The surface this nanobody covers is a stretch of beta strands, with an adjoining helix and loops, on the FeS cluster biogenesis domain-containing protein of Priestia koreensis. It mixes hydrophobic side chains with charged ones.

Target sequence: MMKVTERAANYVQALHQELGEEGFLRIRIKSECCNQYQYSFSLALSPQDGDVTEEISGITVLVNQADWRYMKDIKVDVVDGEFIVHNPHPLLSL

Starting nanobody: QVQLQESGGGLVQAGGSLRLSCAASGRVHGIILMGWFRQAPGKEREFVAAINRGGAYTKYVDSVKGRFTISRDNSKNTVYLEMNSLKPEDTAVYYCGAAKDLSLNWLRAEDFEYWGQGTQVTVSS

Residues are numbered sequentially along each chain, not by an antibody scheme. All structures and outcomes here are computed, not measured. Each candidate makes replacements in the parent, the best binder so far, and is compared with it.

Is Asn105Thr a predicted gain, loss or neutral change for binding?

Result: A gain. In the binder's CDR3, Asn105 has no steady contact, whereas threonine packs on target Ser40 and hydrogen-bonds to the target's Phe41 backbone. Its short, branched, polar side chain seems to suit this strand. The candidate becomes the parent.

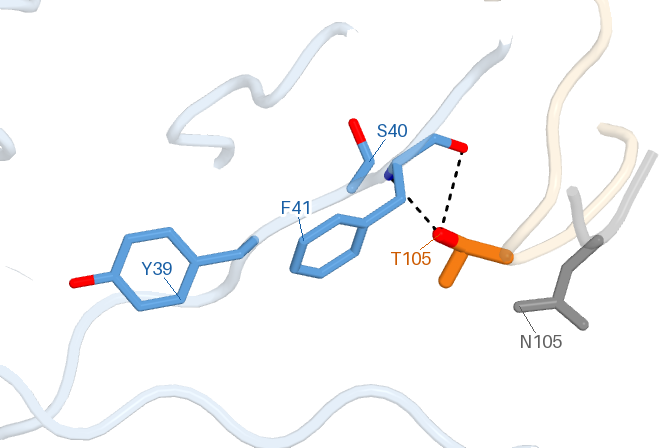
Asn105Thr beside target Tyr39, Ser40 and Phe41, with the old side chain gray, the new one orange and target residues blue. Here and below, any dashes link polar atoms that lie close in one sampled model; the text follows the consensus of the predictions, so the two can differ.

What does Ile32Leu+Arg108Glu do to the predicted strength of the complex?

Result: Strengthens it. In CDR1, Leu32 keeps isoleucine's packing on target Leu45 but not on Glu21. In CDR3, Arg108 has no steady partner, while glutamate forms a salt bridge with target Lys30, as binder Asp111 now does too. Charge pairing is a plausible cause, though neither replacement is tested alone. Both are carried forward.

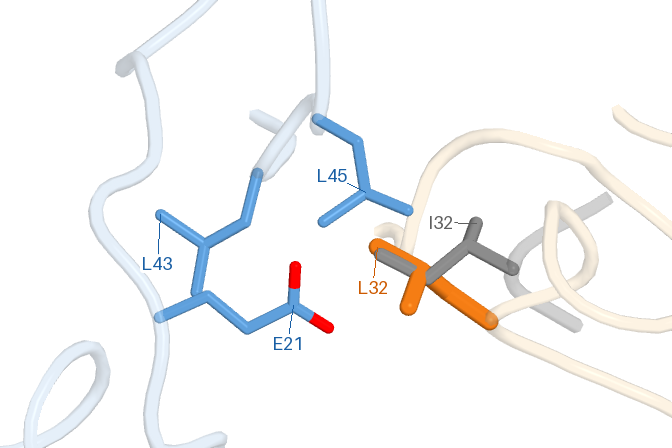
Ile32Leu with target Glu21, Leu43 and Leu45.

Weaker or stronger in the model: the binder with Leu32Tyr+Leu104Arg?

Result: Much weaker, with no reliable bound arrangement to inspect. The parent's Leu104, in CDR3, nestles against target Leu15, Phe41, Ser42, Leu43 and Phe83. A charge would probably be costly in that largely hydrophobic pocket, but the bulkier Tyr32 may contribute. The parent stays.

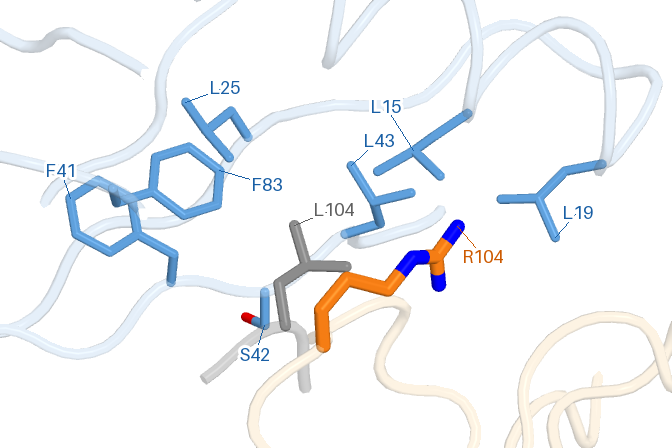
Leu104Arg laid onto the parent's pose, with target Leu15, Phe41, Leu43 and Phe83.

Is the Gly30Glu+Leu32Gly version predicted to bind better than the parent?

Result: No, it is poorer and is dropped. CDR1 position 30 only grazes target Leu45 with either residue. Gly32 gives up leucine's packing there, and binder Arg53 trades its salt bridge with target Glu21 for a backbone hydrogen bond. Either loss could matter.

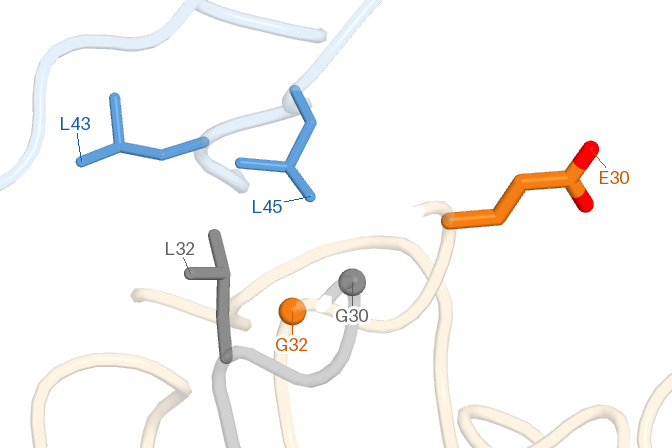
Leu32Gly and Gly30Glu near target Leu43 and Leu45.

Is Leu32Pro+Glu110Asn expected to make the binder stickier toward the target?

Result: No, likely unchanged, so the parent stays. Pro32 only brushes target Glu21 and Leu45, and Asn110 in CDR3 loses glutamate's salt bridge to target Lys30. Binder Asn52 gains a hydrogen bond to target Glu21. Neither lost contact appears indispensable.

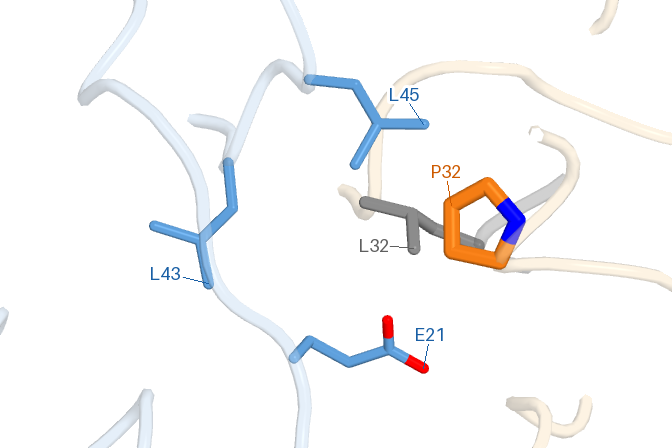
Leu32Pro beside target Glu21, Leu43 and Leu45.

Would you label Ser103Ile+Asp111His a predicted gain, loss or neutral change?

Result: A gain, and both CDR3 replacements join the parent. Ile103, like serine, touches the target only lightly. His111 exchanges a salt bridge with target Lys30 for a hydrogen bond to Ser40. Binder Thr105 now hydrogen-bonds to target Ser40 and Phe41, and binder Asp101 pairs with target Arg28. The loop may sit better overall, but the credit cannot be divided.

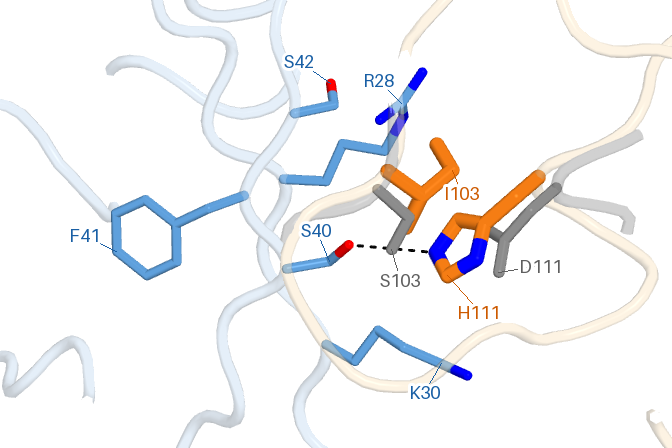
Ser103Ile and Asp111His with target Arg28, Lys30, Ser40, Phe41 and Ser42.

How does Gly54Arg affect the modelled strength of the complex?

Result: Not notably, and it is not kept. Gly54 in CDR2 hardly reaches target Glu21. Arginine packs on target Gly20 and Glu21 and hydrogen-bonds to the Gly20 backbone. These extra contacts bring no benefit, perhaps because fixing a flexible side chain at an exposed edge offsets them.

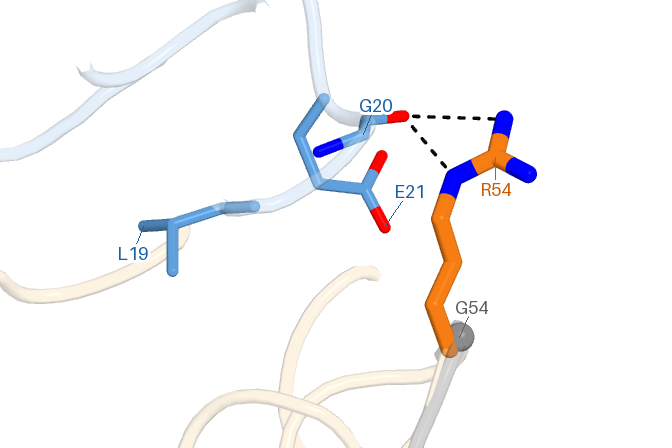
Gly54Arg near target Leu19, Gly20 and Glu21.

With Ala56Gly+Asp101Glu, is predicted binding weaker or stronger?

Result: Weaker, so the parent stands. CDR2 position 56 has no steady contact either way. In CDR3, Glu101 retains aspartate's salt bridges to target Arg26 and Arg28 and its hydrogen bond to Ser42, but packs on Arg26 instead of Ser42 and Leu43. The longer acid may fit less snugly, or Gly56 may loosen its loop.

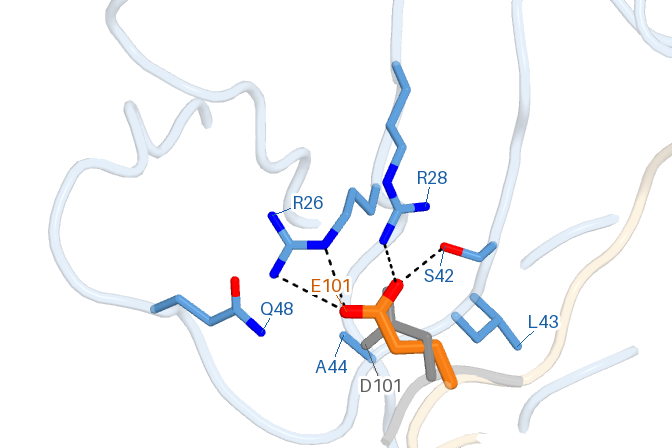
Asp101Glu with target Arg26, Arg28, Ser42, Leu43 and Ala44.

Does the model make Leu32His+Leu104Met a better binder than the parent?

Result: No, a far poorer one, which is discarded. His32 keeps the packing on target Leu45 and adds a hydrogen bond to Glu21, while Met104 reaches all of leucine's partners. The contacts do not explain so large a drop.

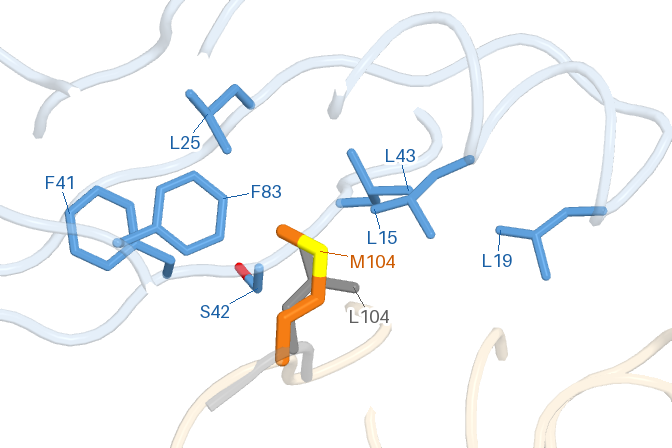
Leu104Met among target Leu15, Phe41, Leu43 and Phe83.

Is Leu102Phe likely to make the modelled binder stickier?

Result: No, likely less sticky, and it is set aside. Leu102 in CDR3 packs on target Leu19, Glu21 and Leu43. Phenylalanine preserves the backbone hydrogen bond with Leu43 but packs only on Leu19, suggesting that shape matters here as well as hydrophobicity.

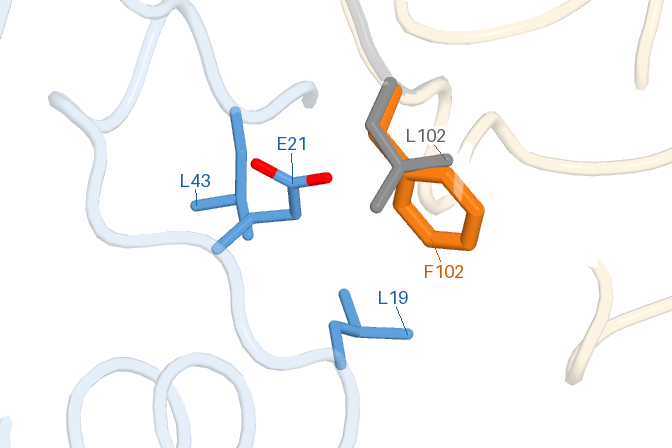
Leu102Phe beside target Leu19, Glu21 and Leu43.

Gain, loss or neutral: what is predicted for Asn52Gly+Gly54Arg?

Result: Neutral, leaving the parent in place. In CDR2, Gly52 loses asparagine's hydrogen bond to the target's Leu19 backbone, and Tyr57 stops packing on that residue. Arg54 gains a backbone hydrogen bond to target Glu18 and packs on Glu18 and Gly20. This edge seems to accept alternative contacts.

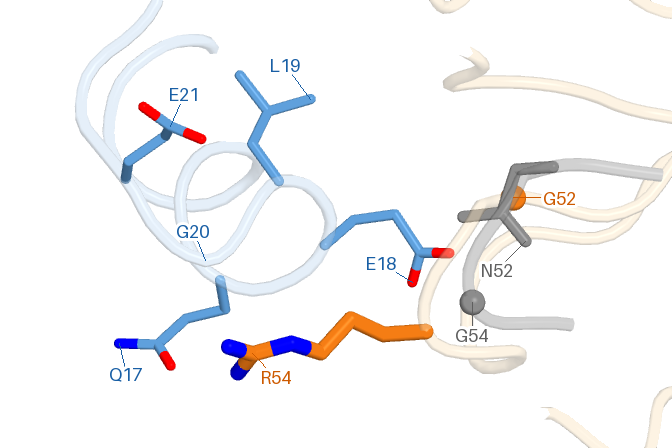
Gly54Arg and Asn52Gly along target residues Gln17 to Glu21.

What does Arg53Leu do to the computed strength of the complex?

Result: Weakens it greatly, so arginine stays. Arg53 in CDR2 forms a salt bridge with target Glu21, whereas leucine finds no steady contact. Binder Tyr57 and Leu102 also come away from target Leu19, so the charge pair probably steadies the surrounding interface.

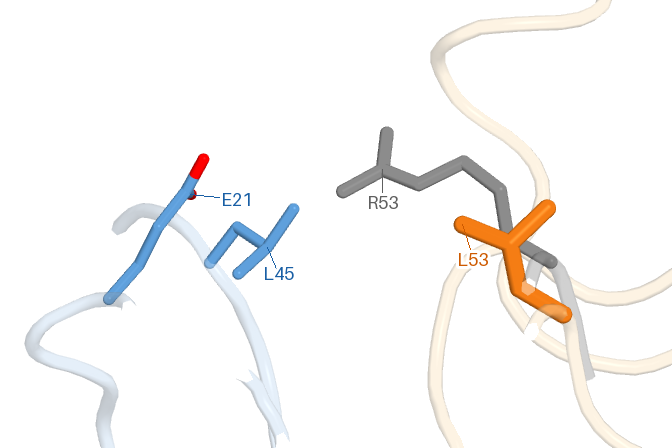
Arg53Leu with target Glu21 and Leu45.

Is the binder with Asp101Ser+Leu102Val predicted to be weaker or stronger?

Result: Much weaker, and neither replacement is kept. Ser101 loses the salt bridges to target Arg26 and Arg28, retaining only packing on Ala44. The shorter Val102 keeps its backbone bond with target Leu43 but none of leucine's packing. Both losses may contribute.

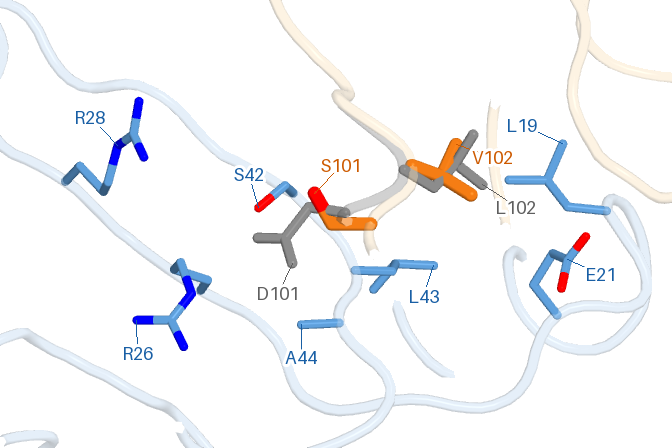
Leu102Val and Asp101Ser with target Leu19, Glu21, Arg26, Arg28 and Leu43.

Compared with the parent, is Asp101Tyr+Leu104Phe a better binder in the prediction?

Result: No, it is far poorer and is dropped. No dependable pose emerges, so its contacts are unknown. Tyr101 removes the charge facing the target's arginines, and Phe104 may crowd the pocket that holds leucine. Either could be responsible.

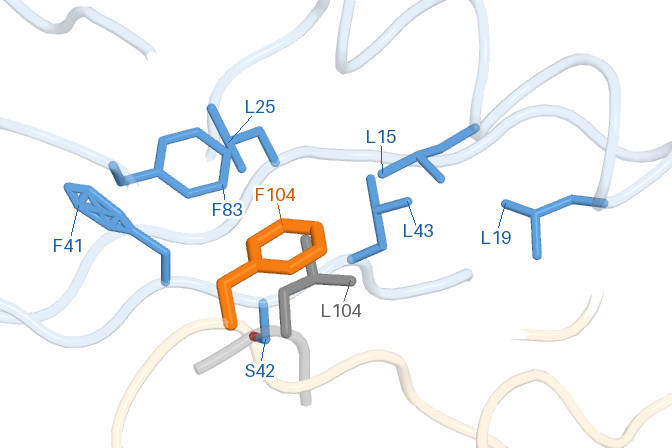
Leu104Phe with target Leu15, Phe41, Leu43 and Phe83.

Should Thr105Leu be expected to make the binder stickier?

Result: No, likely less sticky, so threonine remains. Leucine still packs on target Phe41 and bonds to its backbone, but has no hydroxyl for target Ser40. Binder His111 loses its Ser40 bond too. New contacts from binder Trp106 to target Lys30 and Tyr39 apparently do not compensate.

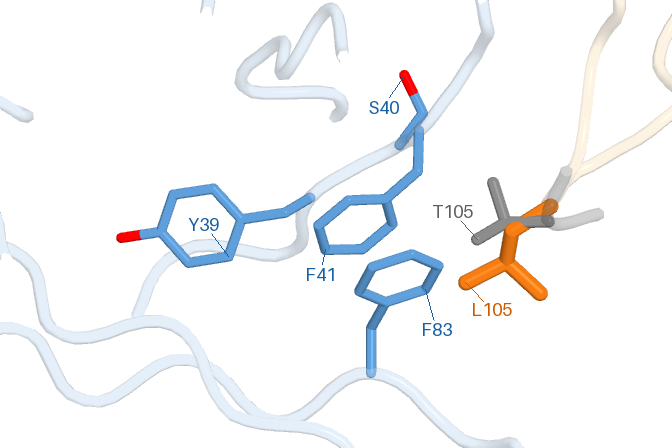
Thr105Leu beside target Tyr39, Ser40, Phe41 and Phe83.

Does Asp101Gly count as a gain, a loss or neutral for predicted binding?

Result: A large loss, and it is not kept. Glycine merely grazes target Leu43, giving up both salt bridges, the bond to Ser42 and aspartate's packing. Binder Leu102 also leaves target Leu19. Made alone, this replacement points to Asp101 as an anchor, though added loop flexibility may play a part.

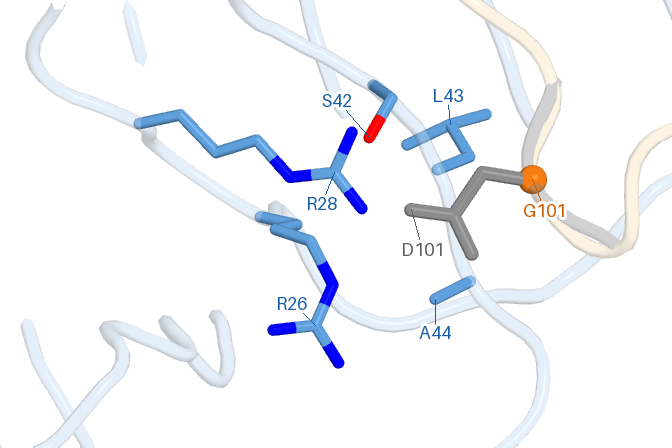
Asp101Gly with target Arg26, Arg28, Ser42, Leu43 and Ala44.

What happens to the predicted strength of the complex with Leu102Met+Ile103Val?

Result: It weakens sharply, and the parent stays. Met102, like phenylalanine earlier, packs on target Leu19 but misses Glu21 and Leu43. Val103 makes only faint contact, as isoleucine does, and no longer reaches target Arg28. Poorer packing may contribute, but hardly explains the size of the drop.

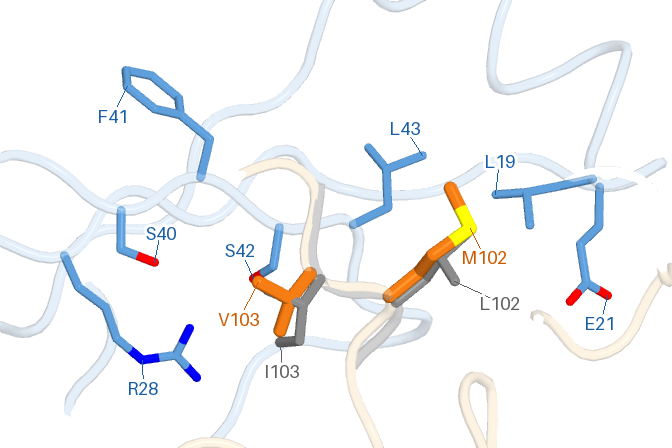
Leu102Met and Ile103Val with target Leu19, Glu21, Arg28 and Ser40 to Leu43.

Weaker or stronger, as modelled: the binder with Arg53His+Thr105Trp?

Result: Much weaker, so it is discarded. His53 scarcely meets target Glu21, and the salt bridge is gone. Trp105 adds packing on target Glu82 and Phe83, but both it and binder His111 lack the parent's bonds to target Ser40. These losses echo the single replacements at both positions, so each probably contributes.

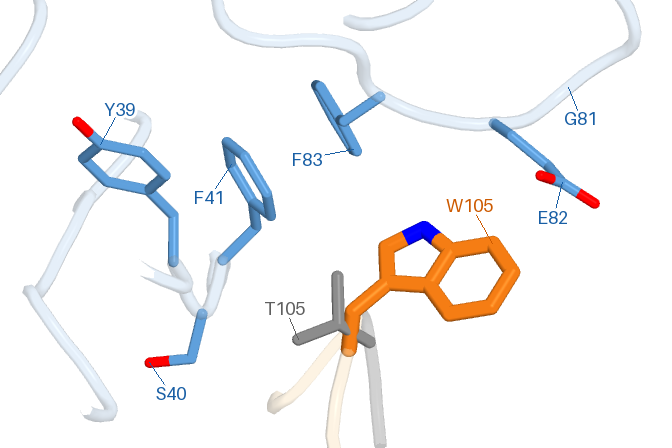
Thr105Trp with target Tyr39, Ser40, Phe41, Glu82 and Phe83.

The best design overall carries Ile32Leu+Ser103Ile+Asn105Thr+Arg108Glu+Asp111His. It is predicted to bind far better than the starting nanobody, with a confidently modelled interface.

Final nanobody: QVQLQESGGGLVQAGGSLRLSCAASGRVHGILLMGWFRQAPGKEREFVAAINRGGAYTKYVDSVKGRFTISRDNSKNTVYLEMNSLKPEDTAVYYCGAAKDLILTWLEAEHFEYWGQGTQVTVSS

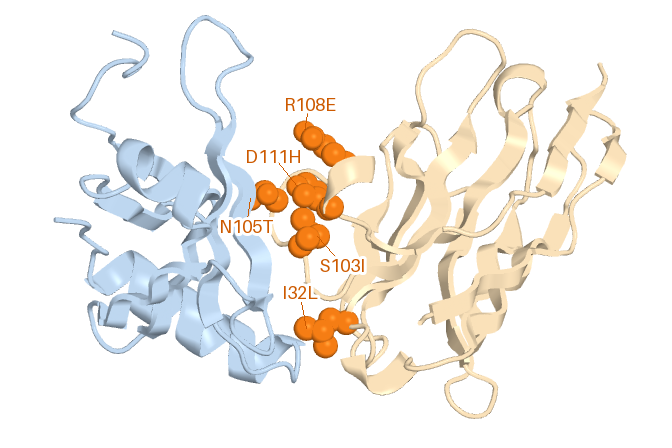
The whole final complex, with the target pale blue, the binder pale orange and side chains that differ from the start as orange spheres.

The predictions favor a CDR3 that lies along the target's strand, with backbone hydrogen bonds from binder positions 102 and 104 to target Leu43 and Phe41. They favor leucine at both: at 102 against target Leu19, Glu21 and Leu43, and at 104 in the pocket lined by Leu15, Phe41, Leu43 and Phe83, although 104 is only ever changed alongside another position.

Around that core, they favor aspartate at binder position 101 for target Arg26 and Arg28, arginine at 53 for target Glu21, and a small polar threonine at 105 for target Ser40. Glu108 facing target Lys30, His111 facing target Ser40, Leu32 and Ile103 all come from favorable pairs, so their separate worth is uncertain. Binder positions 52, 54 and 110 appear more tolerant.

The predictions argue against removing the charge at 53 or 101, reshaping either central leucine, or putting a large hydrophobic side chain at 105. Extra contacts at the edge do not by themselves improve predicted binding.